The target is an RNase H type-1 domain-containing protein.

Target sequence: MQKIKTYTDGASRGNPGPSGIGALLFDEQDEKITQDFRYIGECTNNEAEYRALLLALDLAYDVTTEQVECFLDSELLVRQLNGQYSLKSEKLAKFYQEVKNRMMRFSTVTFTHVPREHPKLSMADKLANRAINEAKPTKGQVQS

Starting minibinder: MTVEEVKKEAVEFLEKLSGKEKEELEKDVEEAVEIFKESGDFSESMIRNVAELFLLDVDNATEEQFETLKSFFKKLAKLVQ

Backbone model:
Amino acid sequence: MQKIKTYTDGASRGNPGPSGIGALLFDEQDEKITQDFRYIGECTNNEAEYRALLLALDLAYDVTTEQVECFLDSELLVRQLNGQYSLKSEKLAKFYQEVKNRMMRFSTVTFTHVPREHPKLSMADKLANRAINEAKPTKGQVQS
Amino acid sequence: MTVEEVKKEAVEFLEKLSGKEKEELEKDVEEAVEIFKESGDFSESMIRNVAELFLLDVDNATEEQFETLKSFFKKLAKLVQ
Repeated sequence: MQKIKTYTDGASRGNPGPSGIGALLFDEQDEKITQDFRYIGECTNNEAEYRALLLALDLAYDVTTEQVECFLDSELLVRQLNGQYSLKSEKLAKFYQEVKNRMMRFSTVTFTHVPREHPKLSMADKLANRAINEAKPTKGQVQS
Repeated sequence: MTVEEVKKEAVEFLEKLSGKEKEELEKDVEEAVEIFKESGDFSESMIRNVAELFLLDVDNATEEQFETLKSFFKKLAKLVQ
């Protein structure tokens, strides 16, 4: 597969708070290749966004070593990854470096901001929130 | 209030909260203002993410302190919009 597209979102319910990540992968014909979601514990939204991207890049490596277009809802994260904003946190610097290391697996990796209203971004948001919802006991759930 | 007055208040708030050097915080707040201007993203999501960045290394930041910081960046975003 020559080029794939990833759509990722991180959700956090507090600062920090319960957090989930969602990732979807599509081919050049916009056919879905795979998706995943995970509860990641107590995180900030910025950390969740980085970890969602890391999940997508790990999934991408099973599919291609060529081109990966990454679409994200975080303008801040896109600018950090494109060198257009200085990273100030040691915690985020770790995740930034992990992204850079994973980029070495591919011929090309690009990062583009898309708004939340984008259908595939909305799907990633739903996956991230599903991860949080499934990790928490629901009202009426009586099992340990 | 002017952009410079709001930046000054945000830096003073962050200095008390984090204990970081005022000059460092001034640079960081200025860069955040520039990112609003350059991106053209003034959304609540962008404001939240910018505010969170300043609190990532601050232990025990309260929800009230986070809301206060968001209000500073909301004002800054509006003033440079």

All structures and outcomes here are computed, and none has been confirmed by experiment.

Problem: The binder's Ile35, in helix 2, rests against the target's Arg79 and Tyr85. What does I35L do?

Solution: It is expected to enhance affinity greatly, and is carried forward. Leu35 touches the same residues, so the contacts do not explain the gain; its different branching may fit better.

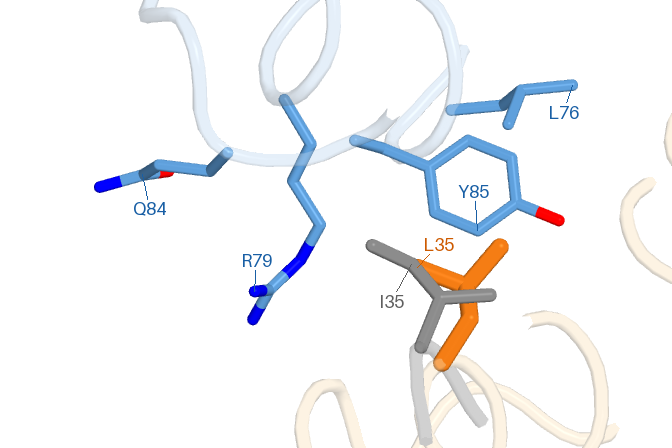
I35L, with the old side chain gray, the new one orange, and target residues, including Arg79 and Tyr85, blue. Dashes in these pictures mark polar contacts in a single prediction; the text goes by what most predictions agree on, which may be fewer bonds.

Problem: In helix 3, the binder's Ser45 grazes the target's Asp73 and Arg116. How does S45T fare?

Solution: The calculation disfavors it, so serine stays. Threonine only brushes the target's Asp73, and such faint contacts leave the cause unclear.

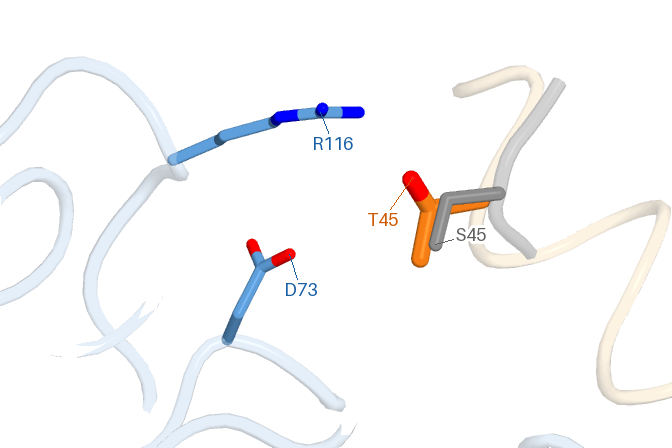
S45T beside the target's Asp73 and Arg116.

Problem: The binder's Asn49, in helix 3, hydrogen-bonds to the target's Asn45, and meets the target's Asn46 through packing and its own backbone hydrogen bond. What follows from N49F?

Solution: A large reduction in affinity is expected. No reliable binding arrangement emerges, perhaps because the ring cannot fit this polar site.

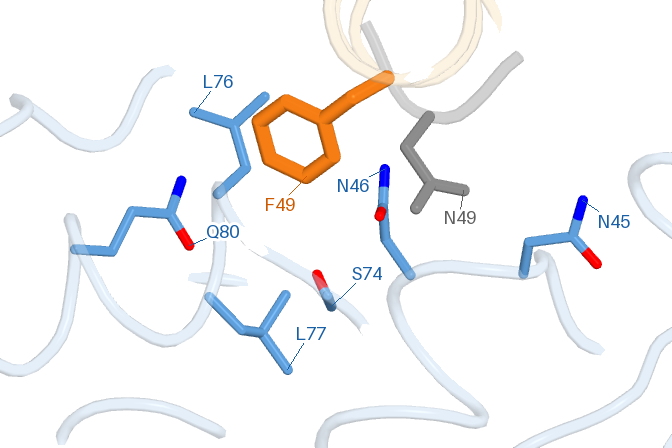
N49F with the target's Asn45, Asn46 and Leu76.

Problem: What if S45Y replaces the binder's serine, which lightly touches the target's Asp73 and Arg116?

Solution: Predicted affinity is about unchanged, and serine is retained. Tyrosine hydrogen-bonds to the target's Asn45, Glu49 and Asp73 and packs against neighbors including Ser74 and Arg116. The cost of stripping water from these polar groups may cancel the benefit.

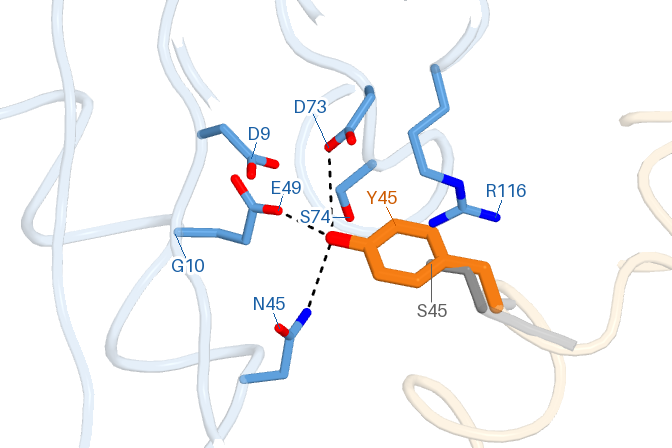
S45Y among the target's Asn45, Glu49, Asp73 and Arg116.

Problem: N49M puts a flexible, nonpolar chain where the binder's asparagine engages the target's Asn45 and Asn46. What happens?

Solution: This mutant is strongly disfavored and cannot be placed on the target with confidence. As with phenylalanine, losing a compact hydrogen-bonding group is the likely cause.

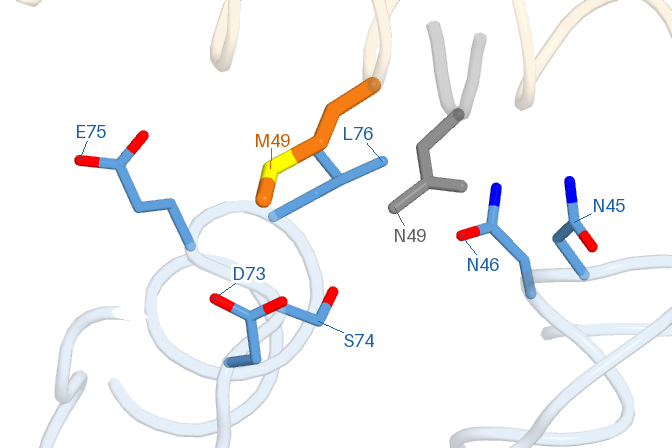
N49M near the target's Asn45, Asn46 and Leu76.

Problem: The binder's Leu53, in helix 3, lies against the target's Leu76, Tyr85 and Lys88. What comes of introducing a charge with L53D?

Solution: The calculation strongly favors it, making this the best design so far. Asp53 hydrogen-bonds to the target's Gln80 and the backbone of Lys88 and Ser89, and packs against Lys88 and Leu92. The binder's Lys20 also gains a bond to the target's Lys88 backbone. A short carboxylate probably satisfies backbone NH groups in this loop, which leucine cannot do.

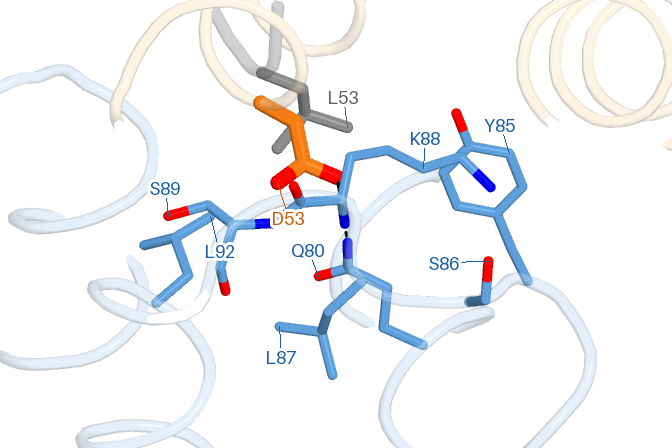
L53D with the target's Gln80, Lys88, Ser89 and Leu92.

Problem: The binder's Lys7, in helix 1, has no lasting contact with the target. How does K7I compare?

Solution: It is expected to enhance affinity and joins the best design so far. Ile7 makes no steady contact either, but the binder's Ala32 now touches the target's Tyr85, and a hydrogen bond to the target's Ser89 passes from binder Asp57 to Asp53. The effect is presumably indirect, perhaps through helix packing.

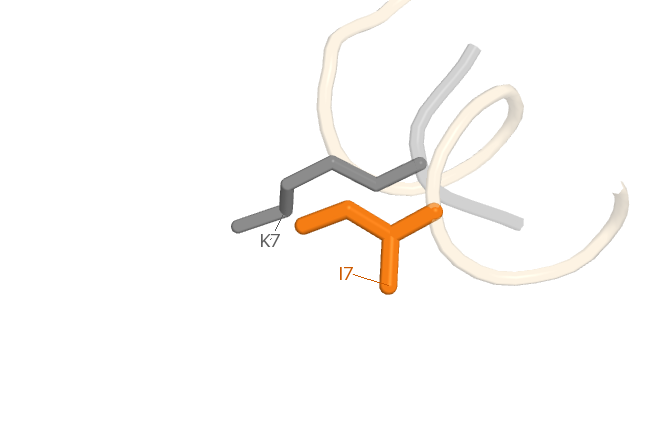
K7I, with no target residue near enough to draw.

Problem: In helix 2, the binder's Glu31 packs against the target's Tyr85 and Ser86, hydrogen-bonds to Ser86 and forms a salt bridge with Lys88. What does E31Y bring?

Solution: Expected affinity falls sharply. Tyrosine keeps the packing but loses the polar bonds, and the binder's Lys20 and Asp28 lose their bonds to the target's Lys88. Packing apparently cannot replace this network.

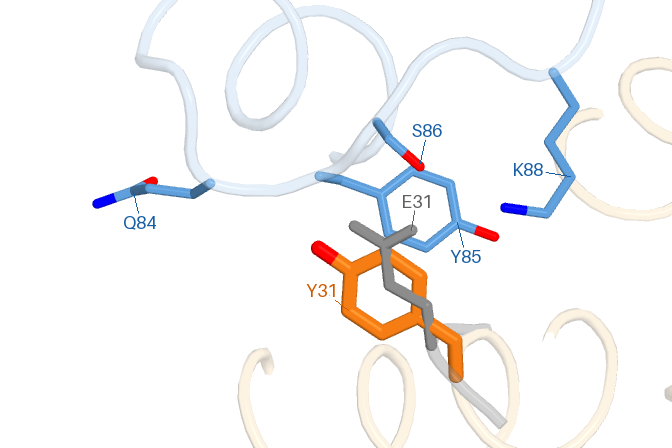
E31Y beside the target's Tyr85, Ser86 and Lys88.

Problem: The binder's Asp28, also in helix 2, leans on the target's Lys88 and pairs with its charge. What about D28W?

Solution: The mutation is disfavored. Tryptophan still touches that lysine, but the salt bridge and the hydrogen bond from binder Lys20 disappear. Its bulk may unsettle neighboring contacts.

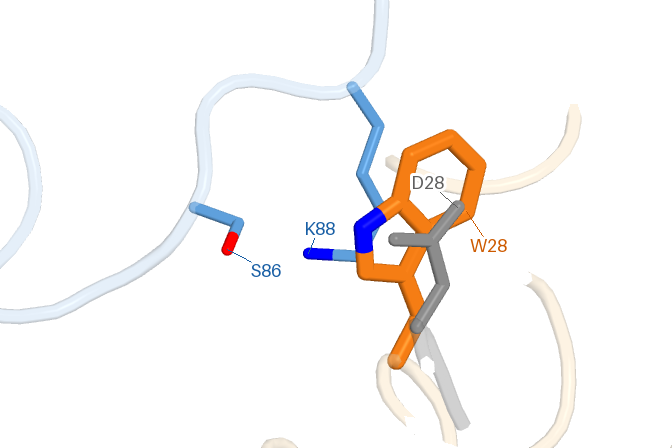
D28W with the target's Ser86 and Lys88.

Problem: E31Q turns the binder's glutamate, bonded to the target's Ser86 and Lys88, into an amide. Does the prediction move?

Solution: Yes, toward reduced affinity. Glutamine hydrogen-bonds to both residues but loses the salt bridge and the bond to the target's Ser86 backbone, suggesting that the carboxylate matters.

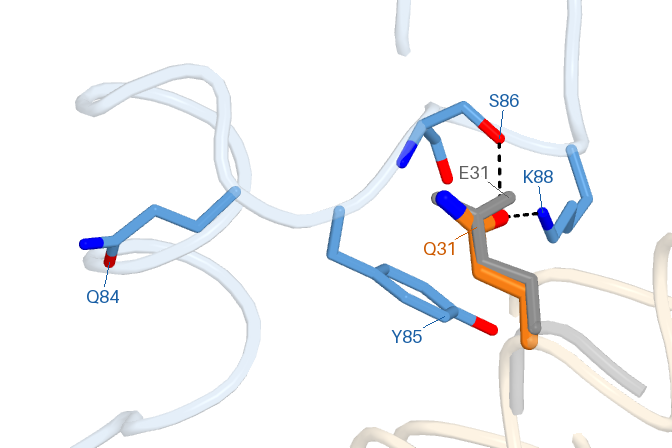
E31Q near the target's Tyr85, Ser86 and Lys88.

Problem: D28V swaps the binder's aspartate, paired with the target's Lys88, for a small, branched side chain. With what result?

Solution: The calculation heavily disfavors it. Valine retains only the packing, and binder Lys20 again loses its bond to the target. A nonpolar group may suit this spot poorly, though the contacts do not explain why valine fares worse than tryptophan.

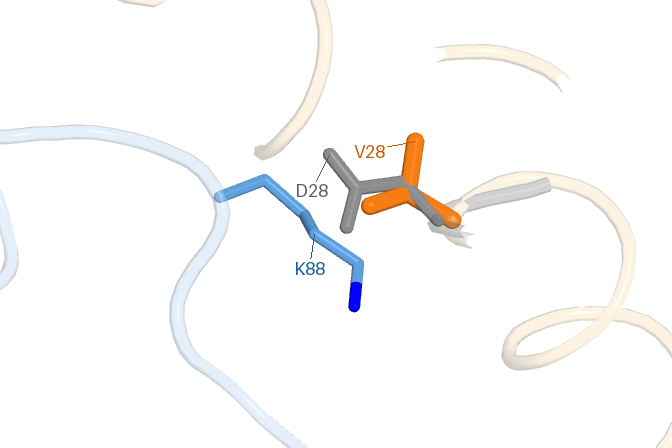
D28V beside the target's Lys88.

Problem: From helix 3, the binder's Glu52 hydrogen-bonds to the target's Thr44 and the backbone of Asn45 and Asn46, while touching Asn15. What does E52N change?

Solution: It is expected to reduce affinity substantially. Asparagine bonds to the target's Asn15 and touches Asn46, but the original hydrogen bonds vanish. It probably lacks the reach and charge to hold that backbone.

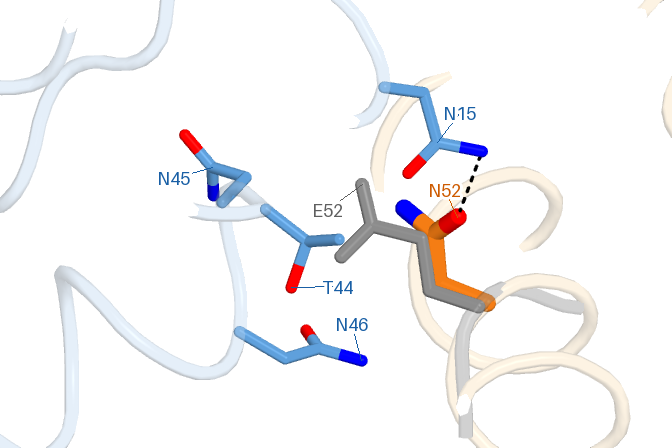
E52N with the target's Asn15, Thr44, Asn45 and Asn46.

Problem: The binder's Asn49 contacts the target's Asn45, Asn46 and now Leu76. How is N49D received?

Solution: It is neither favored nor disfavored, so asparagine stays. Aspartate preserves all these contacts, suggesting that compact shape and hydrogen bonding matter more here than charge.

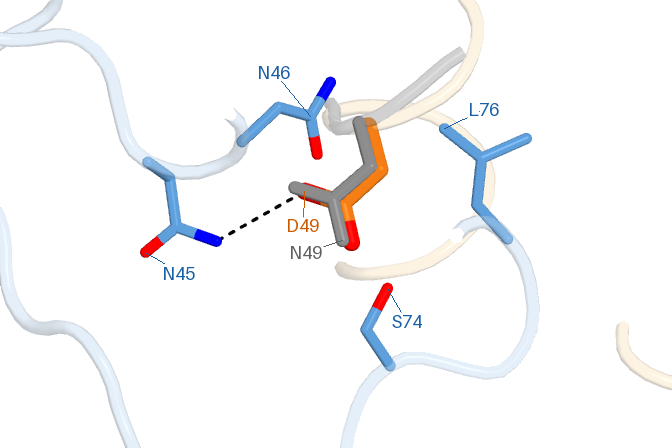
N49D among the target's Asn45, Asn46 and Leu76.

Problem: What happens when D28N neutralizes the binder's aspartate, which forms a salt bridge with the target's Lys88?

Solution: Expected affinity stays about level, and the mutation is not adopted. Asparagine keeps the packing without the salt bridge, which therefore seems dispensable. Unlike tryptophan and valine, it also preserves the hydrogen bond from binder Lys20.

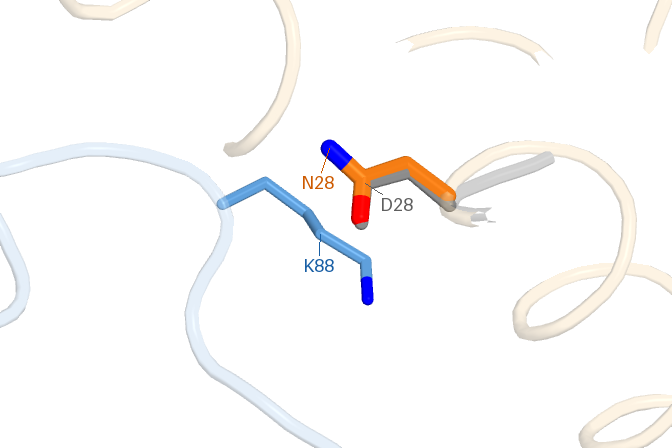
D28N next to the target's Lys88.

Problem: E31H places an imidazole where the binder's glutamate meets the target's Tyr85, Ser86 and Lys88. How does it do?

Solution: Reduced affinity is expected. Histidine keeps the packing and hydrogen-bonds to the target's Lys88, but gives up the salt bridge and the Ser86 bonds. Retaining a polar link to that lysine may be why histidine and glutamine cost less than tyrosine.

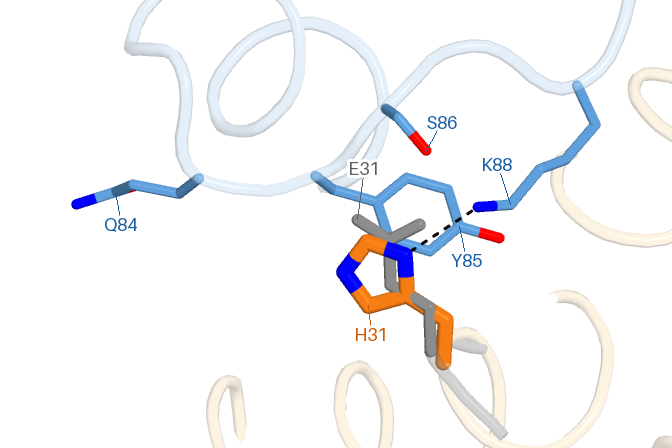
E31H with the target's Tyr85, Ser86 and Lys88.

Problem: The binder's Asp53 hydrogen-bonds to the target's Gln80, Lys88 and Ser89. What does reversing its charge with D53R do?

Solution: The mutant is strongly disfavored, and no trustworthy complex is predicted. A long, positive side chain probably mismatches a loop that offers hydrogen-bond donors.

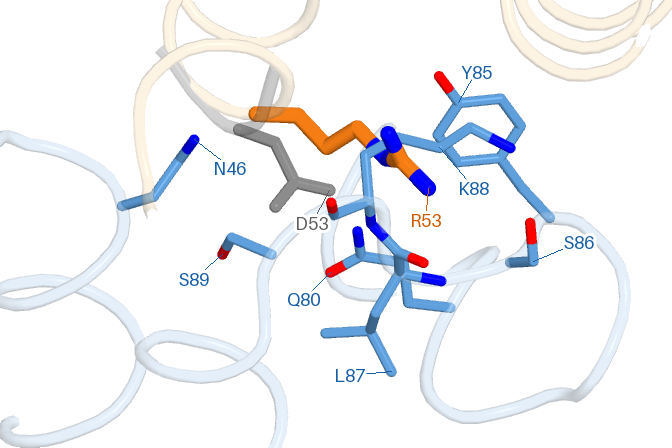
D53R laid onto the earlier design's pose, with the target's Gln80, Lys88 and Ser89.

Problem: And if D53W replaces that same binder aspartate, bonded to the target's Gln80, Lys88 and Ser89?

Solution: Affinity is expected to drop steeply. Tryptophan touches only the target's Leu76, and other binder contacts with Ser86 and Lys88 are lost. Like leucine and arginine, it cannot accept the hydrogen bonds that seem to anchor this loop.

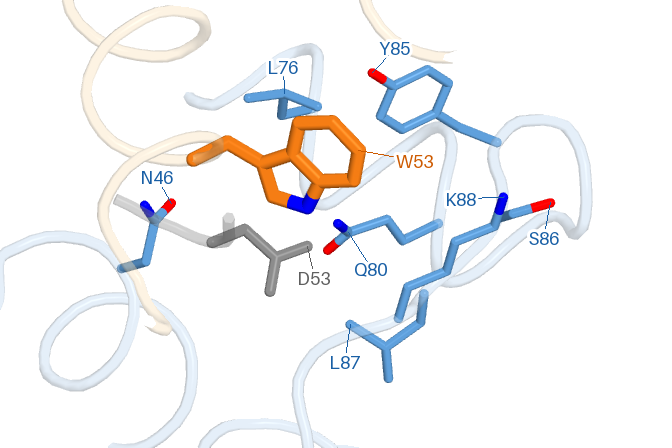
D53W near the target's Leu76, Gln80 and Lys88.

Problem: In a binder loop, Asp41 sits near the like charge of the target's Glu75. What results from lengthening it with D41E?

Solution: The calculation disfavors the change. Glu41 has no stable target contact, while binder Ser39 and Met46 lose their packing on the target's Glu75 and Leu76, respectively. Those losses may outweigh any relief from repulsion.

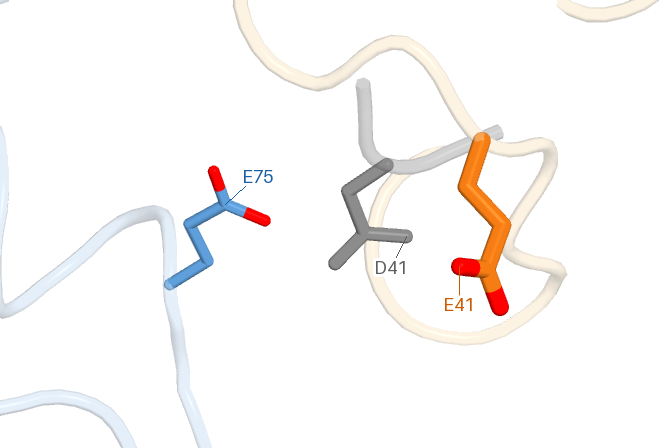
D41E beside the target's Glu75.

The best design overall carries K7I, I35L and L53D, and is strongly favored by the calculation over the start.

Final sequence: MTVEEVIKEAVEFLEKLSGKEKEELEKDVEEAVELFKESGDFSESMIRNVAEDFLLDVDNATEEQFETLKSFFKKLAKLVQ

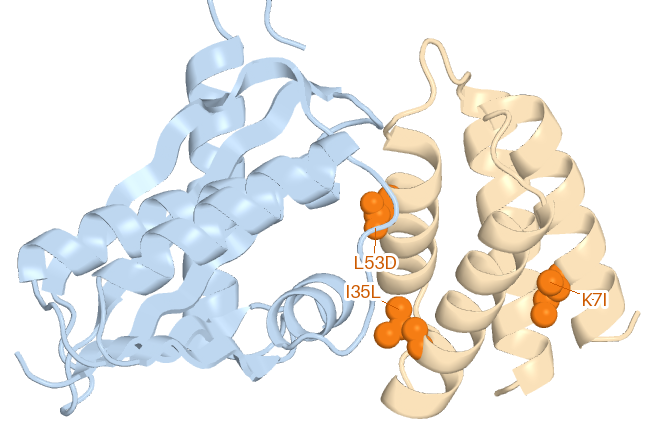
The final complex, with the target pale blue, the binder pale orange and the mutated side chains as orange spheres.

Against this target, the predictions favor carboxylates that reach its backbone: binder Asp53 at the target's Lys88 and Ser89, binder Glu52 at the target's Asn45 and Asn46, and binder Glu31 at the target's Ser86, with a salt bridge to Lys88. They prefer leucine at binder position 35, against the target's Arg79 and Tyr85, and isoleucine at binder position 7, away from the interface. Binder positions 28 and 49 call for compact polar side chains, either aspartate or asparagine.

In the binder, the predictions argue against hydrophobic residues at 28, 49 and 53, arginine at 53, giving up glutamate at 31 or 52, threonine at 45 and glutamate at 41. Extra contacts alone, as tyrosine at 45 shows, need not enhance predicted affinity.